# Substitutions in a minibinder against a cupin barrel protein

The target was the Cupin 2 conserved barrel domain protein.

Target sequence: MKKFELNDYIQEPKGKVAKRVIFKDDNVITFILNIAKRQSLPRHTHFGSTVLIKVIQGSANLNYDDKSIGISQDNLVQLDGPEEMSVDNLGEKTLVLYVTISPAPSDDKFTTDVDL

Starting binder sequence: GPSKLGGLEFEIVKRGGQFYVVAYLHFLFWIIEIPISASKAARSRELAEEMERIHENGFDKEAFKAAFRELLEVLGDDIEPITRGPFESIIENN

Structure prediction before any mutation:
Amino acid sequence: MKKFELNDYIQEPKGKVAKRVIFKDDNVITFILNIAKRQSLPRHTHFGSTVLIKVIQGSANLNYDDKSIGISQDNLVQLDGPEEMSVDNLGEKTLVLYVTISPAPSDDKFTTDVDL
Amino acid sequence: GPSKLGGLEFEIVKRGGQFYVVAYLHFLFWIIEIPISASKAARSRELAEEMERIHENGFDKEAFKAAFRELLEVLGDDIEPITRGPFESIIENN
């Protein structure tokens, strides 16, 4: 059993995005994604996995395939891996997402933190 | 930490008459599909295969960057600024 404090992974991005890995094994990866104010992610998929996204802080527009929905604090979203998605942080606050992807990619060299 | 360059993989696919560069950003667990003009497909495939060979043969970082930079030039206006920016940042910062 491991206990994590999510607040330790929340930070203002130096650029557009800061990914902070919480936990990974073969079955799951979970991380905090910090998205700077007024930034958008390019459209992308997570093919081969299921994605769960909880909004910890802020609000955003979530685009998925040809559809869109507003998401805000405490919302939980499930996406199938093939669903093409993007996130628009249209606000003036950092958007903080708690993301879980299952199964995890098998290669441990990519479990690192990322700053973009 | 590990180089983000090692977490980049590209392939060219054709679906319904449309060519795509498929970018795997393994460090973000993202797959990005970039529709490209048919005239760019052959050269893009050559560069993607060159980058794969570099991964397989002792990973010369500067050779990888050069191939990646050339791929971005080949793609030109087919790659959207929202996607080009992060790719250029990865080249510059690794």

All structures and effects on binding were computed rather than measured, and reflect how a structure prediction model judged the interface.

## 1. His26 to Lys, Phe29 to Gln and Trp30 to Phe

In the starting binder, the first parent, loop residue His26 lay against target Phe110. On the binder's third strand, Phe29 contacted target Ile29, Phe31, Ile101 and Pro105, while Trp30 met target Leu41, Pro42 and His44 and hydrogen-bonded to that histidine.

The triple substitution was strongly disfavored by the calculation, and the variant could not be placed reliably on the target. Loss of nonpolar contact and of the tryptophan's hydrogen bond may both have contributed.

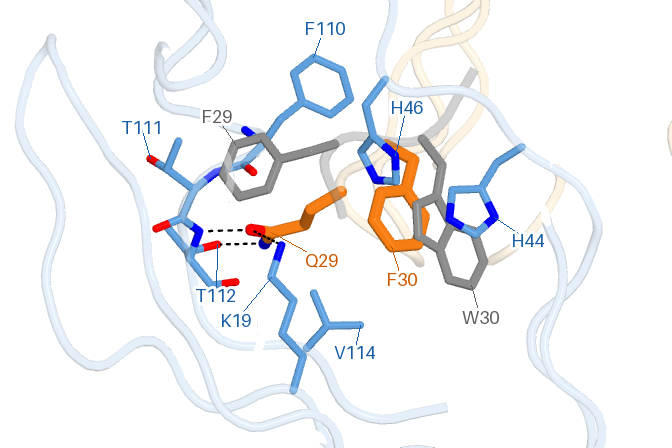
Binder Phe29 to Gln and Trp30 to Phe near target Lys19, His44 and Phe110, with old side chains gray, new ones orange and target residues blue. The close-ups each come from a single predicted structure, whose polar contacts are dashed; the text goes by what most predictions agree on, which may be fewer bonds.

## 2. Trp30 to Gln, Ile82 to Leu and Ile90 to Val

Binder Trp30 was replaced along with two residues of the third helix: Ile82, which touched target Ser40, Leu41 and Pro42, and Ile90, which touched target Leu116.

This variant greatly underperformed the parent in silico and had no dependable binding geometry. The helix substitutions were conservative, so loss of the indole ring was the likeliest cause, though it was not isolated.

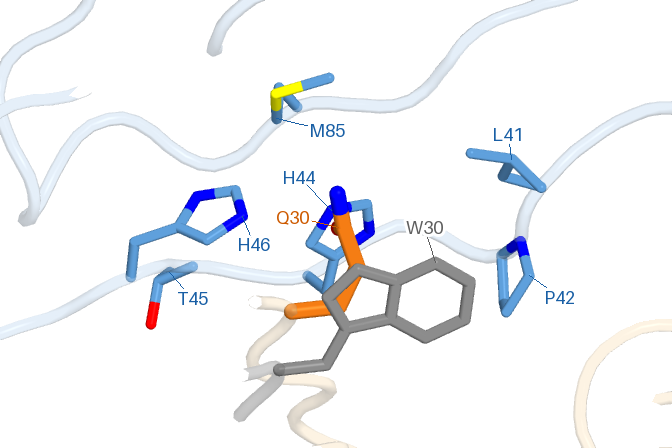
Binder Trp30 to Gln, overlaid on the parent's pose, near target Leu41, Pro42 and His44.

## 3. Lys4 to Ala

Lys4, in the binder's N-terminal loop, rested against target Val114. Its shortening to alanine was neither favored nor disfavored by the calculation, and the parent was kept. Ala4 only grazed Val114, while binder His26 gained contact with target Lys109 and binder Phe29 with target Phe110. The long lysine side chain appeared dispensable.

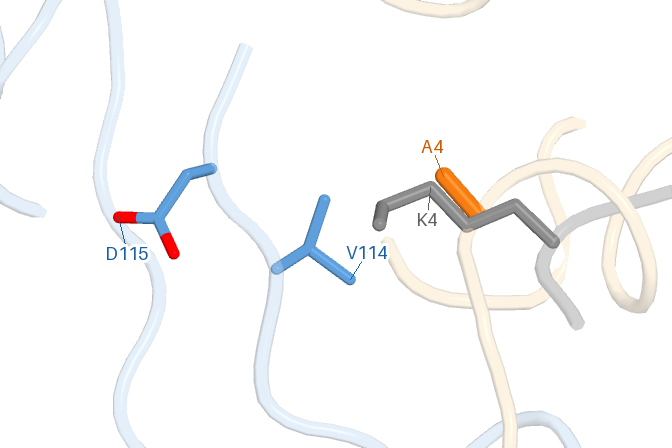
Binder Lys4 to Ala beside target Val114 and Asp115.

## 4. Ile31 to Thr, Thr83 to Phe and Ile90 to Trp

Binder strand residue Ile31 shared a backbone hydrogen bond with target Thr45 and leaned on target Phe47. In the binder's third helix, Thr83 skimmed target Pro42 and Ile90 met target Leu116.

The calculation heavily disfavored the combination and left its placement uncertain. Threonine offers less nonpolar surface, and two new aromatic rings may have crowded the interface, but these effects could not be separated.

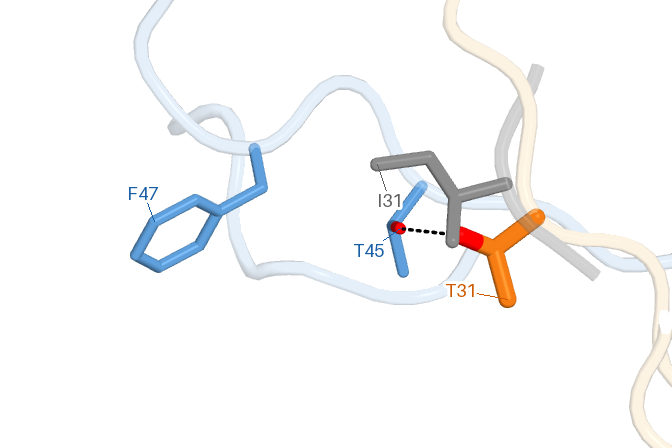
Binder Ile31 to Thr with target Thr45 and Phe47.

## 5. Trp30 to Leu

Here the only residue replaced was binder Trp30, the partner of target Leu41, Pro42 and His44. The variant underperformed in silico by a wide margin, and no reliable complex emerged. Hydrophobicity alone was apparently insufficient, since leucine is nonpolar but lacks the broad, flat ring and hydrogen-bond donor of tryptophan.

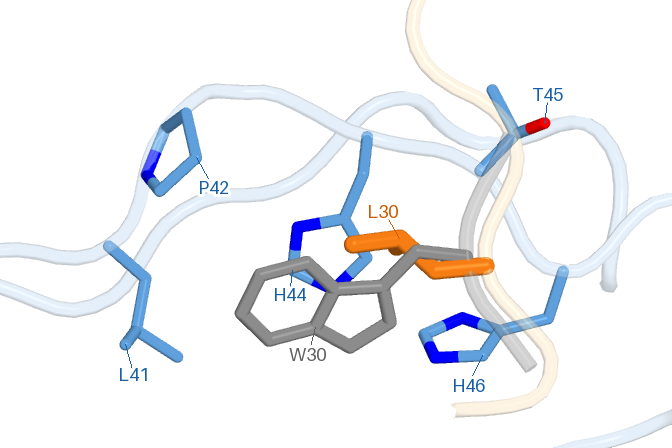
Binder Trp30 to Leu, overlaid on the parent's pose, beside target Leu41, Pro42 and His44.

## 6. Lys4 to His, Gly7 to Tyr and Trp30 to Thr

Binder loop residues Lys4, against target Val114, and Gly7, just within reach of target Phe110, were changed together with Trp30, which hydrogen-bonded to target His44.

The set was strongly disfavored by the calculation and gave no trustworthy pose. Given variant 5, removing the tryptophan could have been enough, leaving the effects of the loop substitutions unknown.

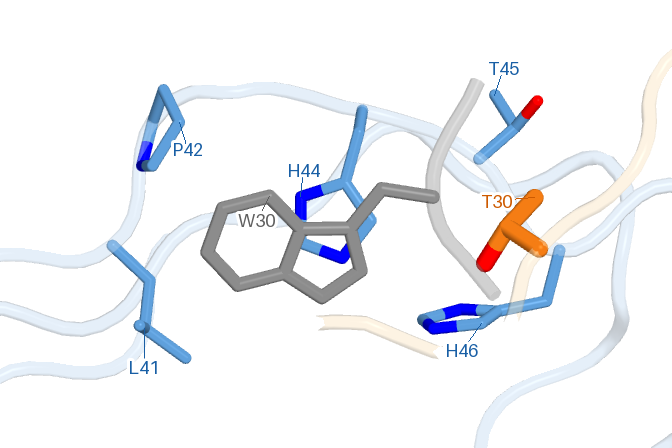
Binder Trp30 to Thr near target Leu41, Pro42 and His44.

## 7. Pro2 to Asn, His26 to Asn and Ile32 to Glu

Binder loop residues Pro2 and His26 contacted target Thr112 and Phe110, respectively, and strand residue Ile32 covered target Pro42.

In silico, the variant severely underperformed the parent, and its position on the target was unresolved even with Trp30 intact. A carboxylate beside the nonpolar ring of Pro42 was a plausible penalty, although it was not tested alone.

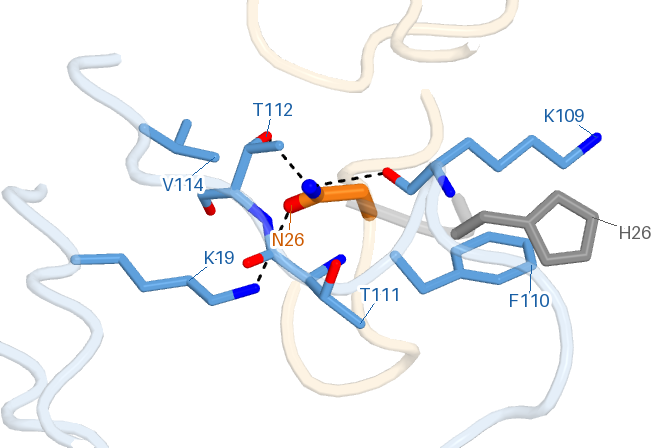
Binder His26 to Asn with target Lys109, Phe110 and Thr112.

## 8. His26 to Trp

Binder His26, the loop residue against target Phe110, was exchanged for a larger aromatic. The variant performed on a par with the parent in silico and was not retained. Trp26 kept the Phe110 contact. Elsewhere, the backbone of binder Gly6 hydrogen-bonded to target Lys109, and binder Phe29 and Trp30 reached target Phe110 and His46, respectively. The site seemed to accept extra bulk without rewarding it.

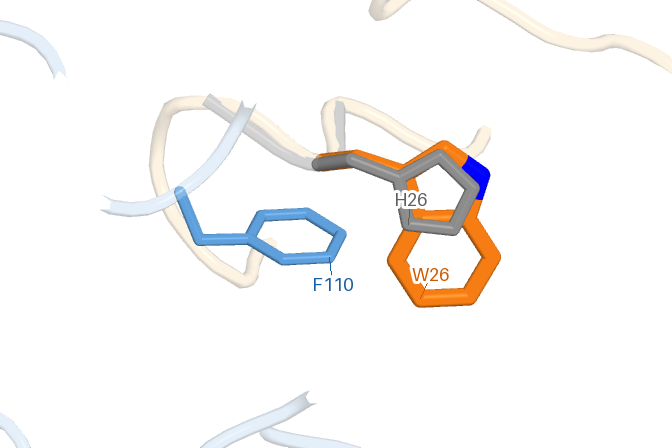
Binder His26 to Trp beside target Phe110.

## 9. Pro2 to Asp

Pro2, near the binder's N terminus, lay on target Thr112. The calculation was essentially indifferent to aspartate here, so the parent stood. Asp2 made no lasting target contact, while binder Lys4 gained a hydrogen bond to the backbone of target Asp113. The proline's contact probably contributed little.

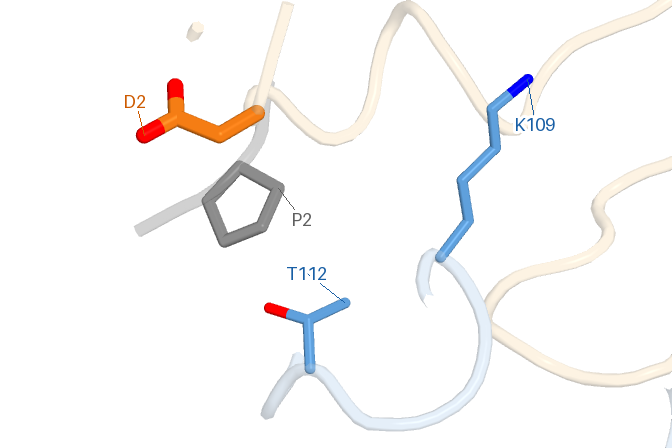
Binder Pro2 to Asp near target Lys109 and Thr112.

## 10. Gly6 to Glu

Gly6, in the same binder loop, made only glancing contact with target Lys109 and Phe110. Glutamate was strongly favored by the calculation, and this variant became the parent.

Glu6 merely brushed Phe110, although binder Lys4 now hydrogen-bonded to the backbone of target Asp115. The contacts did not explain so large a gain. Replacing glycine may have restrained the loop, or the negative charge may have complemented target Lys109.

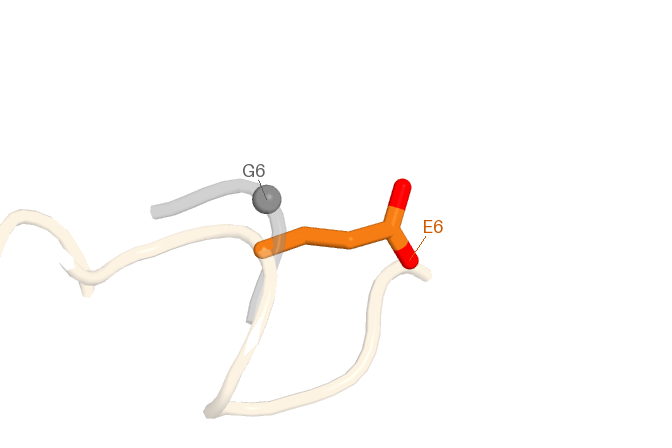
Binder Gly6 to Glu, with no target residue close enough to be drawn.

## 11. Lys4 to Ala, Ile82 to Tyr and Gly85 to Ser

In the new parent, binder Lys4 bonded to the backbone of target Asp115 and touched target Leu116. In the binder's third helix, Ile82 met target Ser40, Leu41 and Pro42, whereas Gly85 had no consistent target partner.

The variant outperformed the parent in silico, and all three substitutions were carried forward. Ala4 kept only marginal contacts, Tyr82 rested on target Ser40, and Ser85 grazed target Lys16. Binder Tyr24 and His26 newly engaged target Phe47, and binder Phe27 reached target Phe110. This added aromatic packing may explain the gain, which could not be assigned to any one substitution.

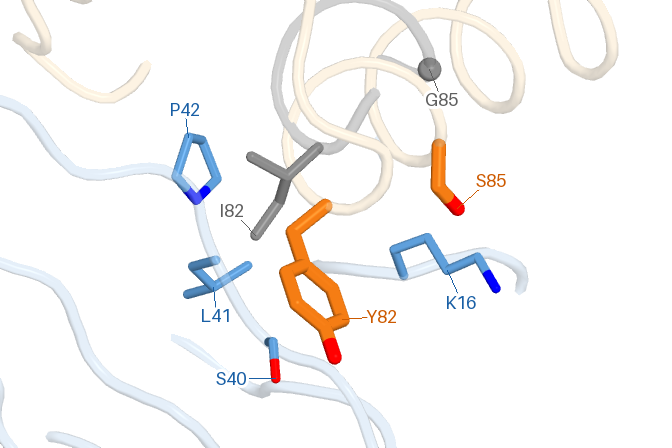
Binder Ile82 to Tyr and Gly85 to Ser with target Lys16, Ser40, Leu41 and Pro42.

## 12. Trp30 to Glu

Binder Trp30 still lay against target Leu41, Pro42 and His44, with its hydrogen bond to the histidine. Glutamate was heavily disfavored by the calculation, and no well-defined complex was predicted. As with leucine, losing the indole was the probable cause, perhaps compounded by a charge on a partly nonpolar surface.

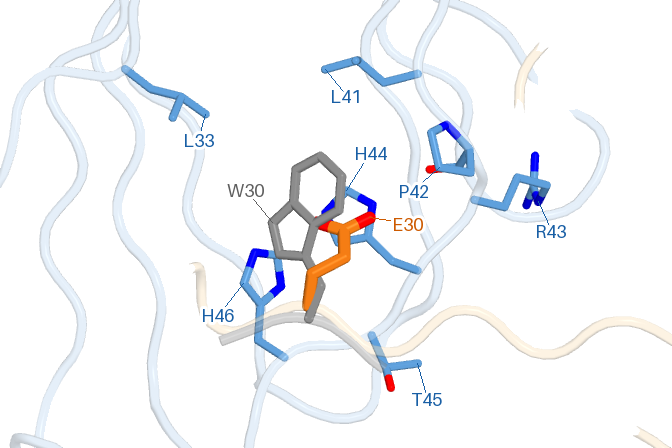
Binder Trp30 to Glu, overlaid on the parent's pose, near target Leu41, Pro42 and His44.

## 13. Pro86 to Phe

Pro86, in the binder's third helix, scarcely reached target Gln39 and Pro42. The phenylalanine variant outperformed the parent in silico and replaced it.

Phe86 packed against target Lys16, Val17, Leu41 and Pro42, while binder Trp30 gave up its Pro42 contact. The ring probably covered a largely nonpolar patch that proline had left open, and removing proline may also have suited the helix.

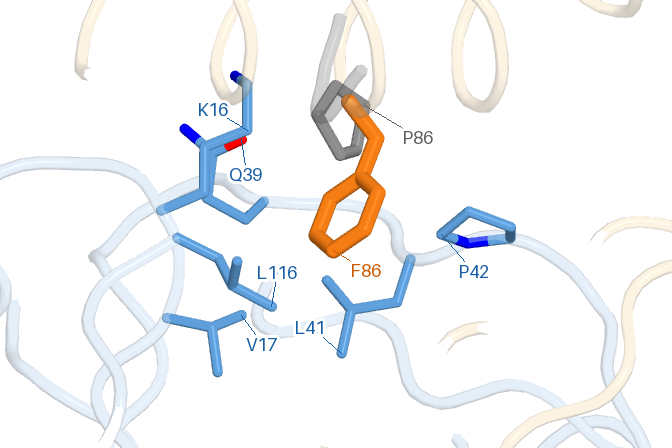
Binder Pro86 to Phe among target Lys16, Val17, Leu41 and Pro42.

## 14. Phe86 to Trp

Binder Phe86, seated on target Lys16, Val17, Leu41 and Pro42, was enlarged to tryptophan. The calculation disfavored the substitution, and phenylalanine stayed.

Trp86 kept those partners, added target Leu116 and hydrogen-bonded to the backbone of target Ser40, while binder Trp30 regained target Pro42. The contacts therefore did not account for the decline, though the larger ring may have fitted with some strain.

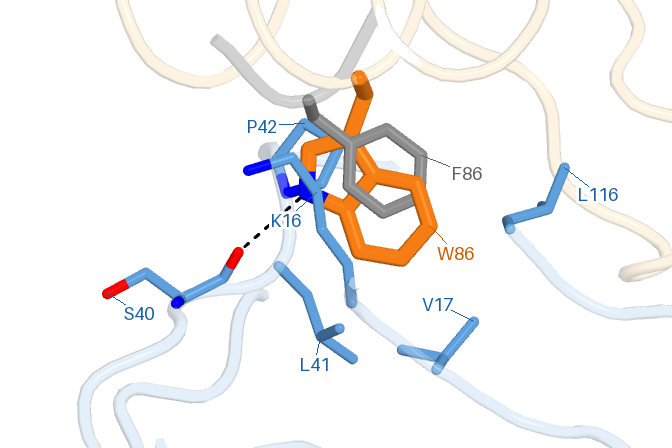
Binder Phe86 to Trp with target Lys16, Val17, Ser40, Leu41, Pro42 and Leu116.

## 15. Asn94 to Asp

The binder's C-terminal Asn94 lightly touched target Asp115. With aspartate there, the variant underperformed the parent in silico. Asp94 had no persistent target contact, and binder Pro2 lost its contact with target Phe110. Because the two side chains are similar in shape, charge repulsion from Asp115 was a reasonable explanation.

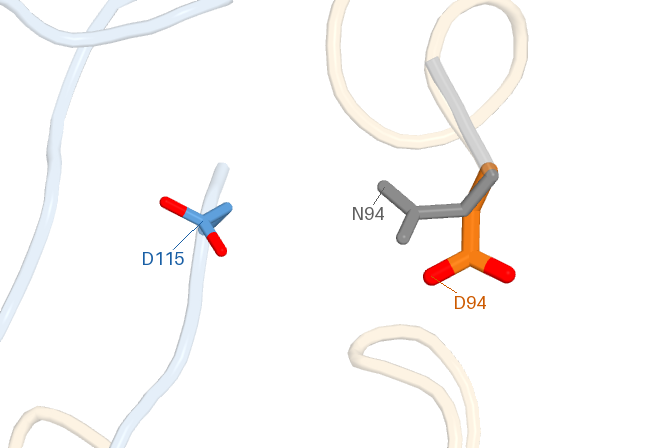
Binder Asn94 to Asp near target Asp115.

## 16. Phe29 to Trp

In the parent, binder Phe29 sat among target Ile29, Phe31, Phe47, Ile101, Pro105 and Thr111, and shared a backbone hydrogen bond with Phe47. Tryptophan was disfavored by the calculation.

Trp29 preserved these interactions and also reached target Lys19, but binder Phe86 lost target Lys16. The pocket seemed better sized for phenylalanine, with the larger ring possibly shifting the binder.

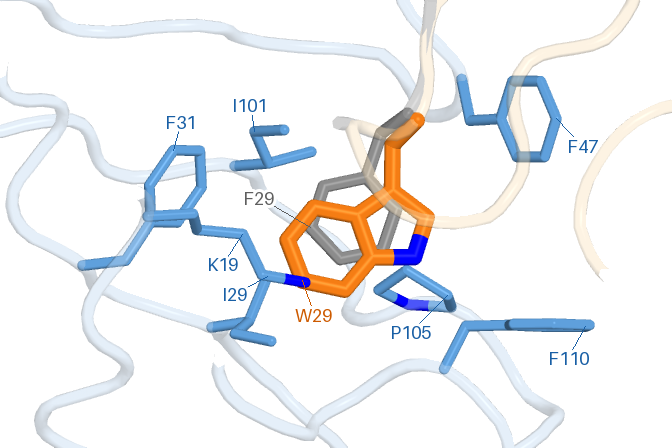
Binder Phe29 to Trp among target Lys19, Ile29, Phe31, Phe47, Ile101 and Pro105.

## 17. Pro2 to Glu, Phe29 to Gly and Ile31 to Gln

Binder Pro2 now contacted target Lys109 and Phe110, Phe29 filled the target's nonpolar pocket, and Ile31 engaged target Thr45 and Phe47. Replacing all three gave a variant that greatly underperformed in silico.

Gln31 retained the backbone bond to Thr45 and the Phe47 contact, but Glu2 and Gly29 hardly met the target. Binder His26 shifted from target Phe47 and Phe110 to Asp107 and Lys109, and binder Phe27 traded target Phe110 for Leu116. The vacated pocket was the most plausible cause, although the other substitutions may have contributed.

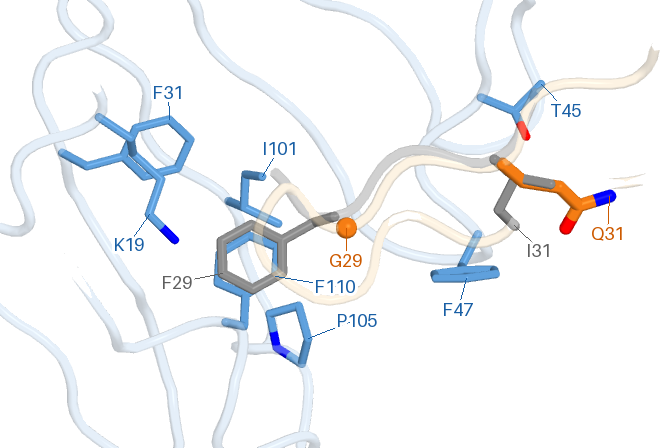
Binder Phe29 to Gly and Ile31 to Gln near target Phe31, Thr45, Phe47 and Ile101.

## 18. Phe29 to Gly

This single substitution removed the ring of binder Phe29 from the pocket lined by target Ile29, Phe31, Phe47, Ile101, Pro105 and Thr111. It was strongly disfavored by the calculation.

Gly29 kept the backbone hydrogen bond to target Phe47 but none of the packing, and binder Pro2 and His26 both lost target Phe110. New contacts, including a hydrogen bond from His26 to target Asp107, did not compensate. Backbone pairing apparently could not stand in for a filled pocket.

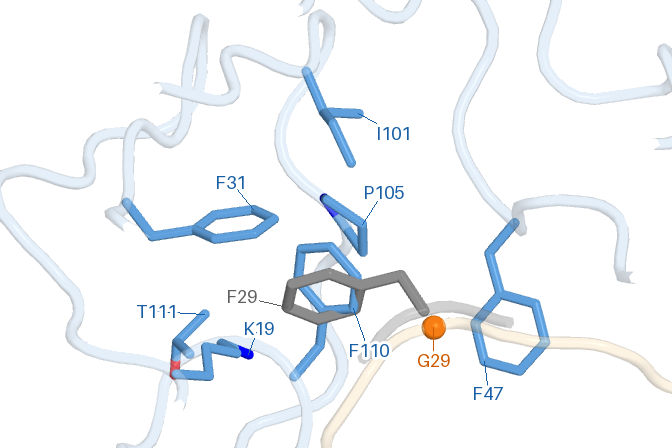
Binder Phe29 to Gly with target Phe31, Phe47, Ile101, Pro105 and Thr111.

## Final design and the target's preferences

Variant 13 was the best overall and greatly outperformed the starting binder in silico. It carried Lys4 to Ala, Gly6 to Glu, Ile82 to Tyr, Gly85 to Ser and Pro86 to Phe, and its interface was predicted with confidence.

Final binder sequence: GPSALEGLEFEIVKRGGQFYVVAYLHFLFWIIEIPISASKAARSRELAEEMERIHENGFDKEAFKAAFRELLEVLGDDIEPYTRSFFESIIENN

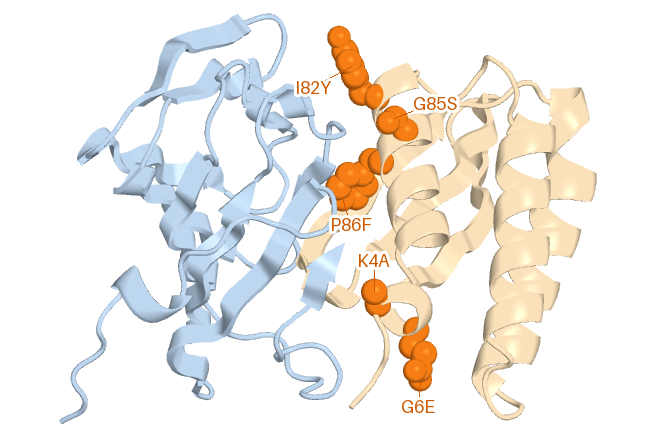
The final complex, with the target pale blue, the binder pale orange and side chains that differ from the start as orange spheres.

The predictions favored a binder strand paired through its backbone with target Thr45 and Phe47 and bearing two aromatic anchors. Binder position 29 was best as phenylalanine in the nonpolar pocket, where tryptophan was worse and glycine far worse. Position 30 called for tryptophan against target Leu41 and His44, as every variant lacking it was strongly disfavored. A further ring at position 86 covered target Val17, Leu41 and Pro42, with phenylalanine preferred to proline or tryptophan. Binder Ile31, Ile32 and Ile90 supplied surrounding nonpolar contact, although none was varied alone.

At the binder's periphery, the predictions favored Glu6 and, as a group, Ala4, Tyr82 and Ser85, while the single substitutions tried at positions 2, 4 and 26 mattered little. They argued against shrinking either strand anchor, enlarging the phenylalanines at 29 and 86 even when this added contacts, and placing an acidic side chain at position 94 beside target Asp115.